A loop tyrosine sits among the aliphatic and charged side chains of this site on an NlpE-like protein, and the starting nanobody gathers its CDR1 and CDR2 loops around it. Every structure and binding effect described here is predicted by computation, not measured.

Target sequence: MSKLKIGSLLLFLFLGLNHGFSQTYKFKTTGLSVSVKEGKGKFGDWSELKPVSILVNLDTNKNRIVIYSEVIQLFEIIESLPVEESTTDLVYPFVCKDNNGEDCTLSFITRKKQDNRKQLYVKYEDRVFAYNIVNFE

Starting nanobody: QVQLVESGGGLVQAGGSLRLSCAASGSISNIDIMGWYRQAPGKERELVAAIETDSDSTYYADSVKGRFTISRDNAKNTVYLQMNSLKPEDTAVYYCAAVRLRRRPNYWGQGTQVTVSS

Predicted starting complex, target first:
Amino acid sequence: MSKLKIGSLLLFLFLGLNHGFSQTYKFKTTGLSVSVKEGKGKFGDWSELKPVSILVNLDTNKNRIVIYSEVIQLFEIIESLPVEESTTDLVYPFVCKDNNGEDCTLSFITRKKQDNRKQLYVKYEDRVFAYNIVNFE
Amino acid sequence: QVQLVESGGGLVQAGGSLRLSCAASGSISNIDIMGWYRQAPGKERELVAAIETDSDSTYYADSVKGRFTISRDNAKNTVYLQMNSLKPEDTAVYYCAAVRLRRRPNYWGQGTQVTVSS
């Protein structure tokens, strides 16, 4: 793999596209679960998975992720971290600020041992939102 | 700030059409998304449609897909909601909203009433 735009090329492969570099990627959520940190310690148990059908738009040209939930969530991408790959997971992590100015990390994940199903984690210091997602359009 | 002024509401028979307008003024270069919400009496406010101001990517609630179209006039800083095939359940106050990075009051218009008679 060339060193040029390695994150962008791998994200392209994550999305299953065989074109040149795309700047806009769309996903649809199928479920949401939440974990909240207990005190200053560990994140607690995941909440019951709630069915949700929400559009997620990743725009790598605008450095922006939008989740079109009932209250629109807008994330500015500050930095694309190196891709993390293991035998079980392929992870594309983005350091973000949300539209309240709070720091968070958004991670697009392929679960290689679970039929390549895809997730989006939105992680704050004290809480994590885990969305199950599929490619959309 | 940002000021949002809606217009174009009114009374229309089922099957008819209306076009709502939302004119934005003030510090509008910071707006990332404009959208339309609606609230019927006794119900929670719901997102109807949204448009990203720099890519024109759009979103529609399932209840309005194929009937409503959101669009933007680049020259006038105005967002429109074309509402076709209107149904009585579309009756609501429609609000324009604007969303900005890093500072999160949604800016809201005053609302415009849409009433669809059977």

Residues are numbered sequentially along each chain, with no antibody scheme, making that target tyrosine Tyr68. Each variant is built from the incumbent, the best binder design so far.

## Arg104 to Ile

Is it true that the Arg104 to Ile variant and the starting design bind about equally? True, by prediction. In CDR3, the arginine rests against target Asn100, while isoleucine meets both Asn99 and Asn100. The charge appears dispensable beside this neutral loop, but the added contact earns nothing, and the starting design stays.

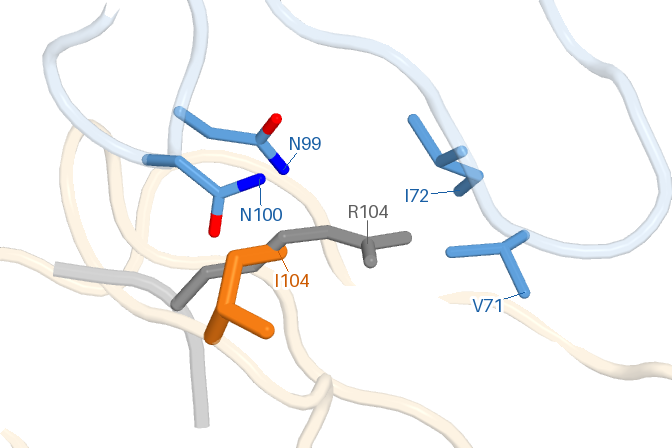
Arg104 (gray) to Ile (orange), with target Val71, Ile72, Asn99 and Asn100 in blue. In every panel, a dashed line is a polar contact in that particular model; the description keeps to bonds found in a majority of the models.

## Arg104 to Leu

What does Arg104 to Leu do to affinity? It leaves predicted affinity about where it was. Leucine only grazes target Asn99 and Asn100, and contacts shift elsewhere, including new ones to target Lys62. Close packing at position 104 seems to matter little.

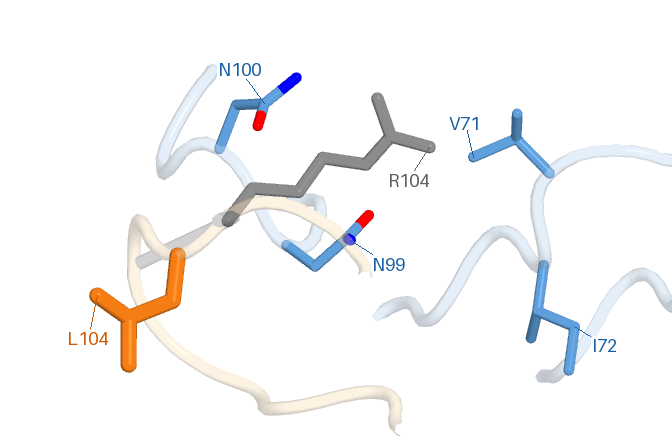
Arg104 to Leu, beside target Val71, Ile72, Asn99 and Asn100.

## Tyr59 to Phe

Would the Tyr59 to Phe variant bind better or worse than the incumbent? Neither, as modelled. Both CDR2 rings lie against target Leu55 and Tyr68, and phenylalanine also touches Asn57. This suggests that the ring does the work, with little help from the hydroxyl.

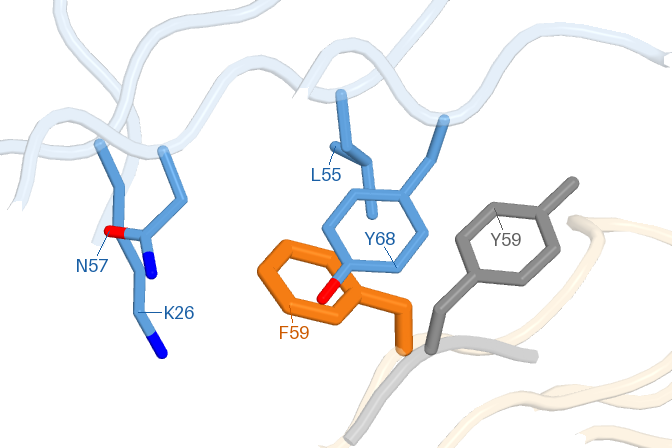
Tyr59 to Phe, with target Leu55, Asn57 and Tyr68.

## Arg102 to Glu

Does Arg102 to Glu weaken or strengthen binding? Neither; computed binding holds steady. Reversing this CDR3 charge removes a salt bridge to target Glu76 and leaves only a glancing contact with Asn99. Meanwhile, binder framework residues Tyr37 and Arg45 gain contacts along the target loop from Ser69 to Ile72. These may offset both the missing bridge and other losses at target Tyr68 and Ile72.

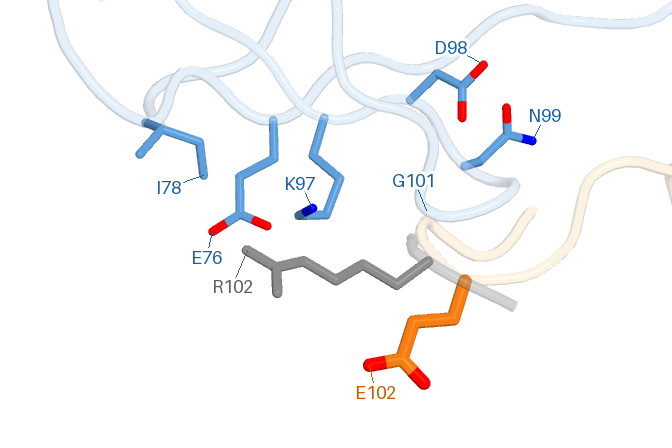
Arg102 to Glu, near target Glu76, Lys97, Asp98 and Asn99.

## Glu52 to Arg and Leu101 to Trp

Would Glu52 to Arg with Leu101 to Trp count as affinity maturation? No, the pair erodes predicted affinity. In the incumbent, Glu52 in CDR2 pairs with target Arg64, and Leu101 in CDR3 lies against target Leu74 and Glu76. The variant cannot be placed reliably on the target. Charge repulsion and excess bulk are both plausible, but neither substitution can be blamed alone.

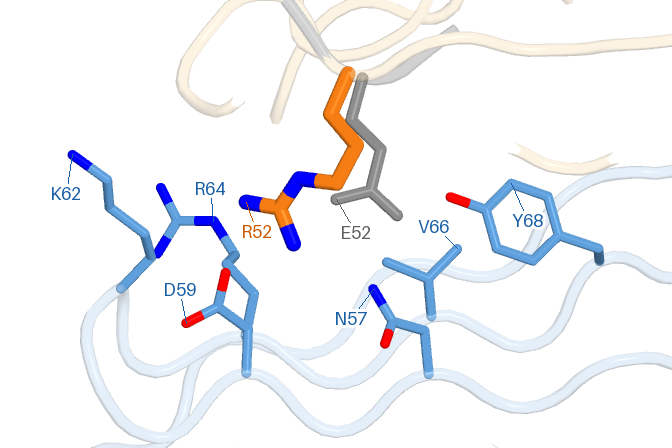
Glu52 to Arg, with target Asn57, Asp59, Arg64 and Tyr68.

## Glu52 to Gln

Would you expect Glu52 to Gln to help the binder engage? Yes, it is predicted to help greatly. Glutamate hydrogen-bonds to target Asn57 and Tyr68 and forms a salt bridge with Arg64, but it also sits near the target's negative Asp59. Glutamine hydrogen-bonds to Asn57, Arg64 and Tyr68 without carrying a charge. The likely gain is a polar network preserved while repulsion is relieved. This variant becomes the incumbent.

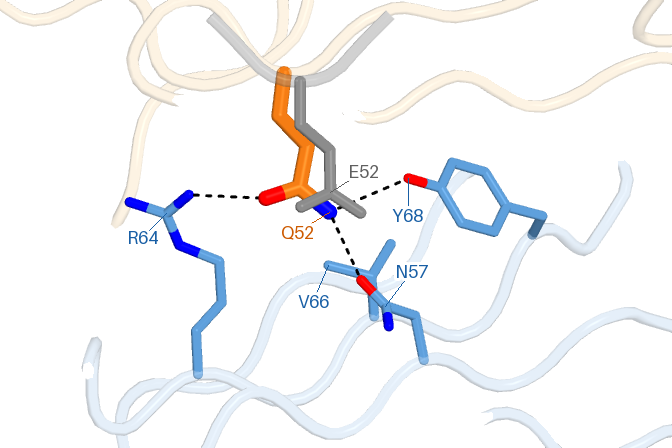
Glu52 to Gln, among target Asn57, Arg64, Val66 and Tyr68.

## Arg103 to Tyr

Is it true that the Arg103 to Tyr variant binds about as well as the incumbent? Yes, the predictions are about level. Either CDR3 residue makes a backbone-to-backbone hydrogen bond with target Asn99, which probably explains why the side chain makes little difference. Arginine stays.

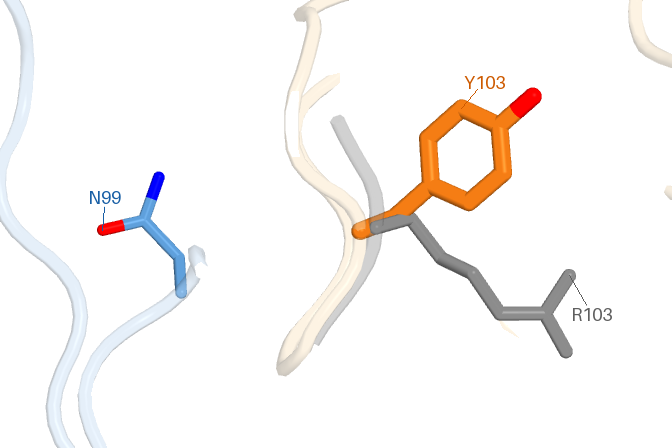
Arg103 to Tyr, beside target Asn99.

## Ser55 to Thr and Arg103 to Gly

What do Ser55 to Thr and Arg103 to Gly together do to affinity? They raise it in the model. In CDR2, serine hardly reaches target Lys62, whereas threonine, with its extra methyl group, settles against it. Glycine keeps the backbone bond to target Asn99 and may let CDR3 bend more easily. Binder Asp32 and Asp62 lose salt bridges, and Arg104 leaves target Asn100. The gain cannot be assigned to either substitution alone, and both are carried forward.

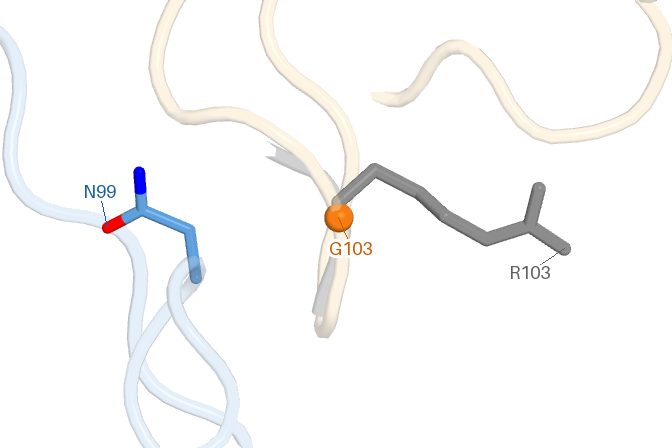
Arg103 to Gly, beside target Asn99.

## Asp54 to Ile

Would the Asp54 to Ile variant bind better or worse than the incumbent? Worse, by prediction. This CDR2 aspartate forms salt bridges with target Lys62 and Arg64, while isoleucine merely leans on Lys62. Binder Gln52 also loses its hydrogen bond to Arg64, although binder Asp32 regains a bridge there. The basic patch appears to prefer a carboxylate at position 54.

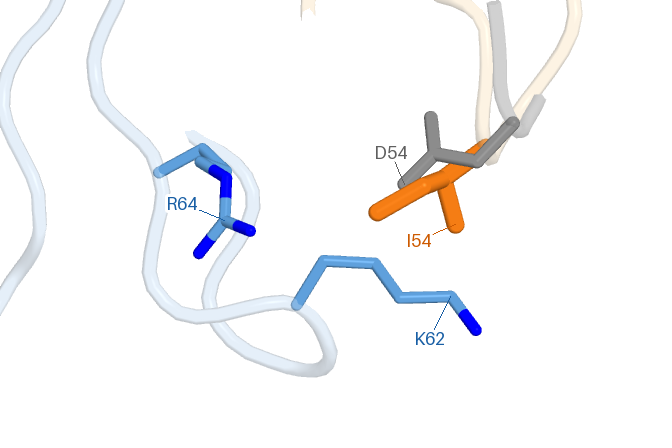
Asp54 to Ile, with target Lys62 and Arg64.

## Asn106 to Arg

Does Asn106 to Arg weaken or strengthen binding? It strengthens computed binding. Asparagine, late in CDR3, only brushes target Val71. The longer arginine lies against Val71 and hydrogen-bonds to the backbone of target Ile72, while binder Pro105 comes to rest on target Asn99. That reach seems to outweigh the loss of backbone bonds from binder Arg102 and Gly103 to Asn99. Arg106 joins the incumbent.

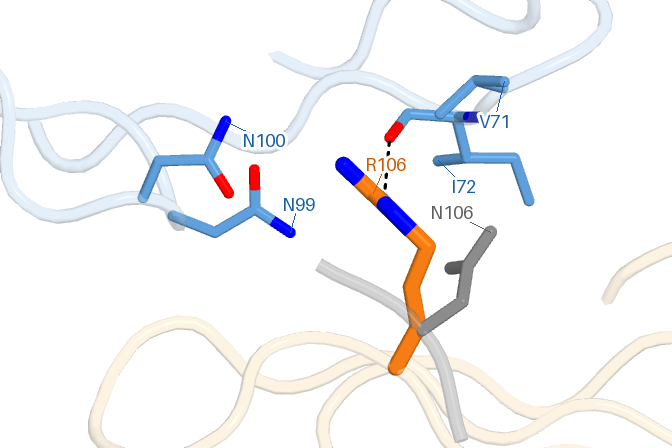
Asn106 to Arg, with target Val71, Ile72, Asn99 and Asn100.

## Leu101 to Ile

Would Leu101 to Ile be considered affinity-maturing? No, predicted affinity stays flat. Isoleucine keeps leucine's contacts with target Leu74, Glu76 and Asn99 and adds Phe75 and Asp98. Touching more residues need not mean a better fit, and leucine is retained.

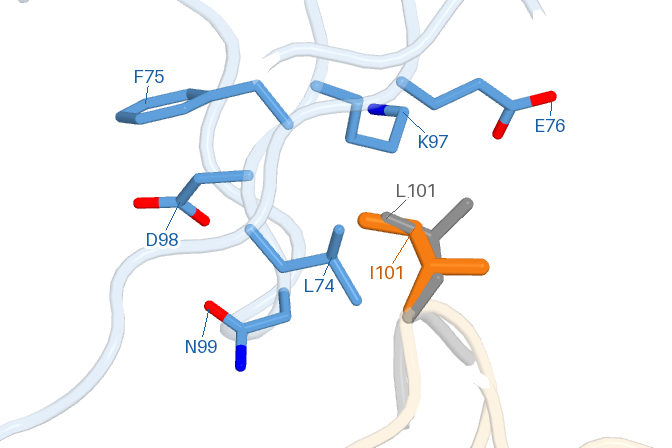
Leu101 to Ile, with target Leu74, Phe75, Glu76, Asp98 and Asn99.

## Tyr59 to Arg and Leu101 to Lys

Would you expect Tyr59 to Arg with Leu101 to Lys to help engagement? No, the pair is predicted to hinder it severely. The incumbent's Tyr59 covers target Leu55 and Tyr68, and its Leu101 meets target Leu74, Glu76 and Asn99. Burying charges at these partly nonpolar spots is probably costly. However, the variant has no dependable modelled complex, and the two effects cannot be separated.

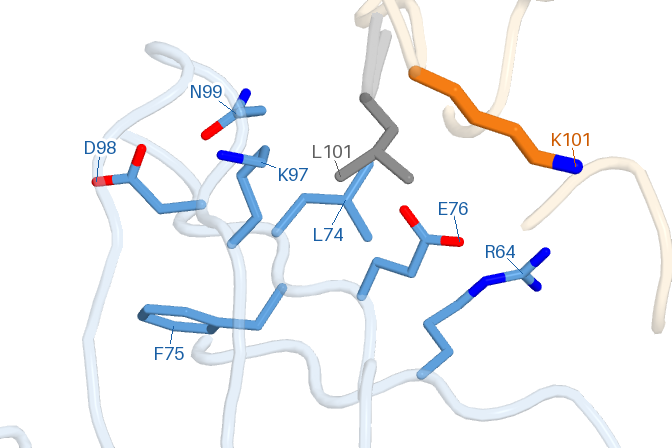
Leu101 to Lys, laid onto the incumbent's pose, near target Leu74, Glu76 and Asn99.

## Arg100 to Tyr

Is it true that the Arg100 to Tyr variant and the incumbent bind about equally? False; the variant is computed to bind far worse. Both side chains only skim target Leu74 and Asn99, so direct contacts do not explain the drop. Binder Leu101 and Pro105 lose their packing against Asn99, hinting that Arg100 helps shape CDR3.

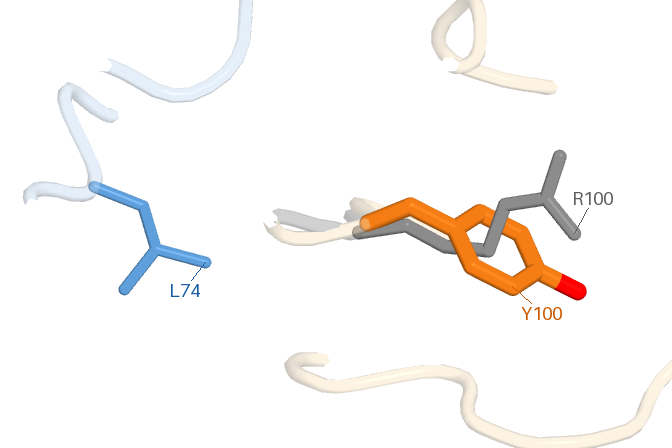
Arg100 to Tyr, near target Leu74.

## Arg106 to Glu

What does Arg106 to Glu do to affinity? It sharply reduces predicted affinity. Glutamate gives up the contact with target Val71 and the bond to the Ile72 backbone, and finds no lasting partner. It is shorter than arginine and cannot donate a hydrogen bond from its charged side chain, which may account for the loss.

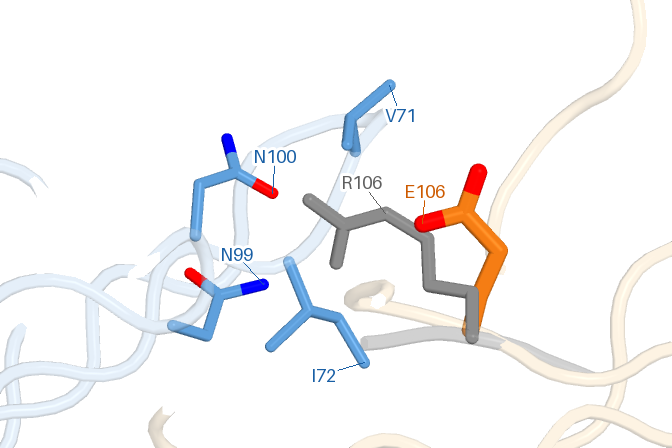
Arg106 to Glu, with target Val71, Ile72, Asn99 and Asn100.

## Ile33 to Met and Leu101 to Ile

Would a variant with Ile33 to Met and Leu101 to Ile bind better or worse than the incumbent? Far worse, as modelled. In CDR1, methionine keeps the contacts with target Val66 and Ile72 and adds Tyr68, while binder Ile101 again adds target Phe75. Since Leu101 to Ile alone is neutral, suspicion falls on methionine or the combination. The contacts offer no clear cause, though a longer, more flexible chain may fit less well.

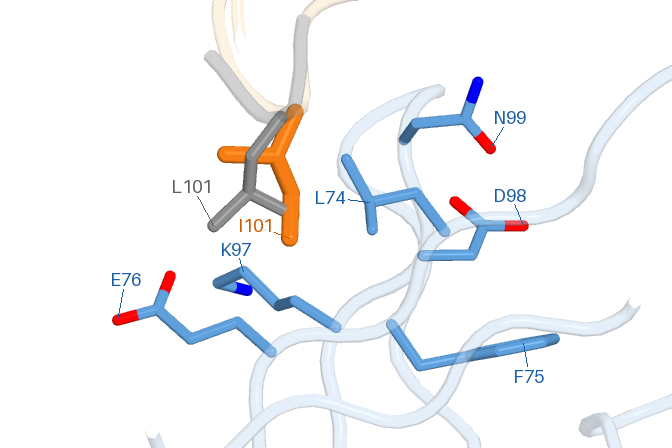
Leu101 to Ile in the paired variant, with target Leu74, Phe75, Glu76 and Asn99.

## Arg102 to Asn

Does Arg102 to Asn weaken or strengthen binding? It greatly weakens predicted binding. The salt bridge to target Glu76 gives way to faint contacts with that residue and the stretch around target Asn99. Yet glutamate loses the same bridge without penalty in the starting design. That variant gains framework contacts and this one gains none, so compensation, or the incumbent's intervening substitutions, may explain the difference.

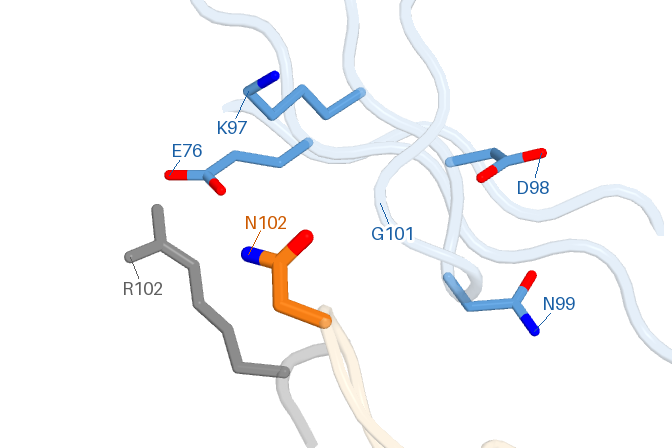
Arg102 to Asn, near target Glu76, Lys97, Asp98 and Asn99.

## The resulting design

The best design overall carries Glu52 to Gln, Ser55 to Thr, Arg103 to Gly and Asn106 to Arg. It is predicted to bind far better than the start, with a confidently modelled interface.

Final nanobody: QVQLVESGGGLVQAGGSLRLSCAASGSISNIDIMGWYRQAPGKERELVAAIQTDTDSTYYADSVKGRFTISRDNAKNTVYLQMNSLKPEDTAVYYCAAVRLRGRPRYWGQGTQVTVSS

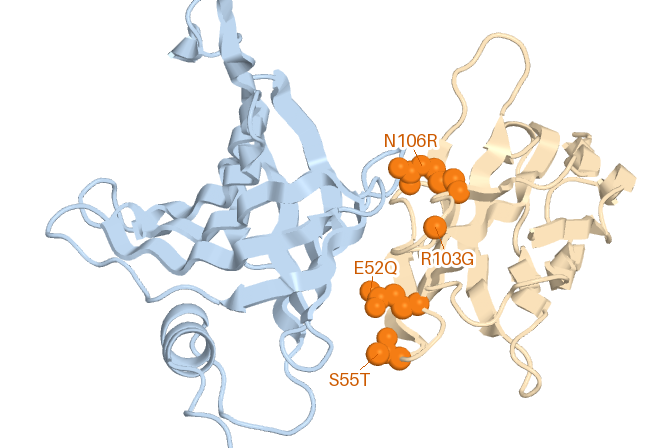
The final complex, with the target pale blue, the binder pale orange and the side chains that differ from the start as orange spheres.

## What this target wants

In CDR2, the predictions favor neutral, hydrogen-bonding Gln52 against target Asn57, Arg64 and Tyr68, and acidic Asp54 against target Lys62 and Arg64. They favor keeping the binder's nonpolar contacts: Ile33 on target Val66 and Ile72, an aromatic ring at 59 on target Leu55 and Tyr68, and leucine or isoleucine at 101 on target Leu74.

In CDR3, they favor Arg106 reaching the target's Ile72 backbone, Arg102 facing target Glu76 in the final design, and Arg100 despite its scant contact. Binder Thr55 and Gly103 are supported only as a pair, while positions 103 and 104 tolerate varied side chains.

The predictions argue against isoleucine at binder position 54, tyrosine at 100, asparagine at 102 and glutamate at 106. They also disfavor the pairs Arg52 with Trp101, Arg59 with Lys101, and Met33 with Ile101.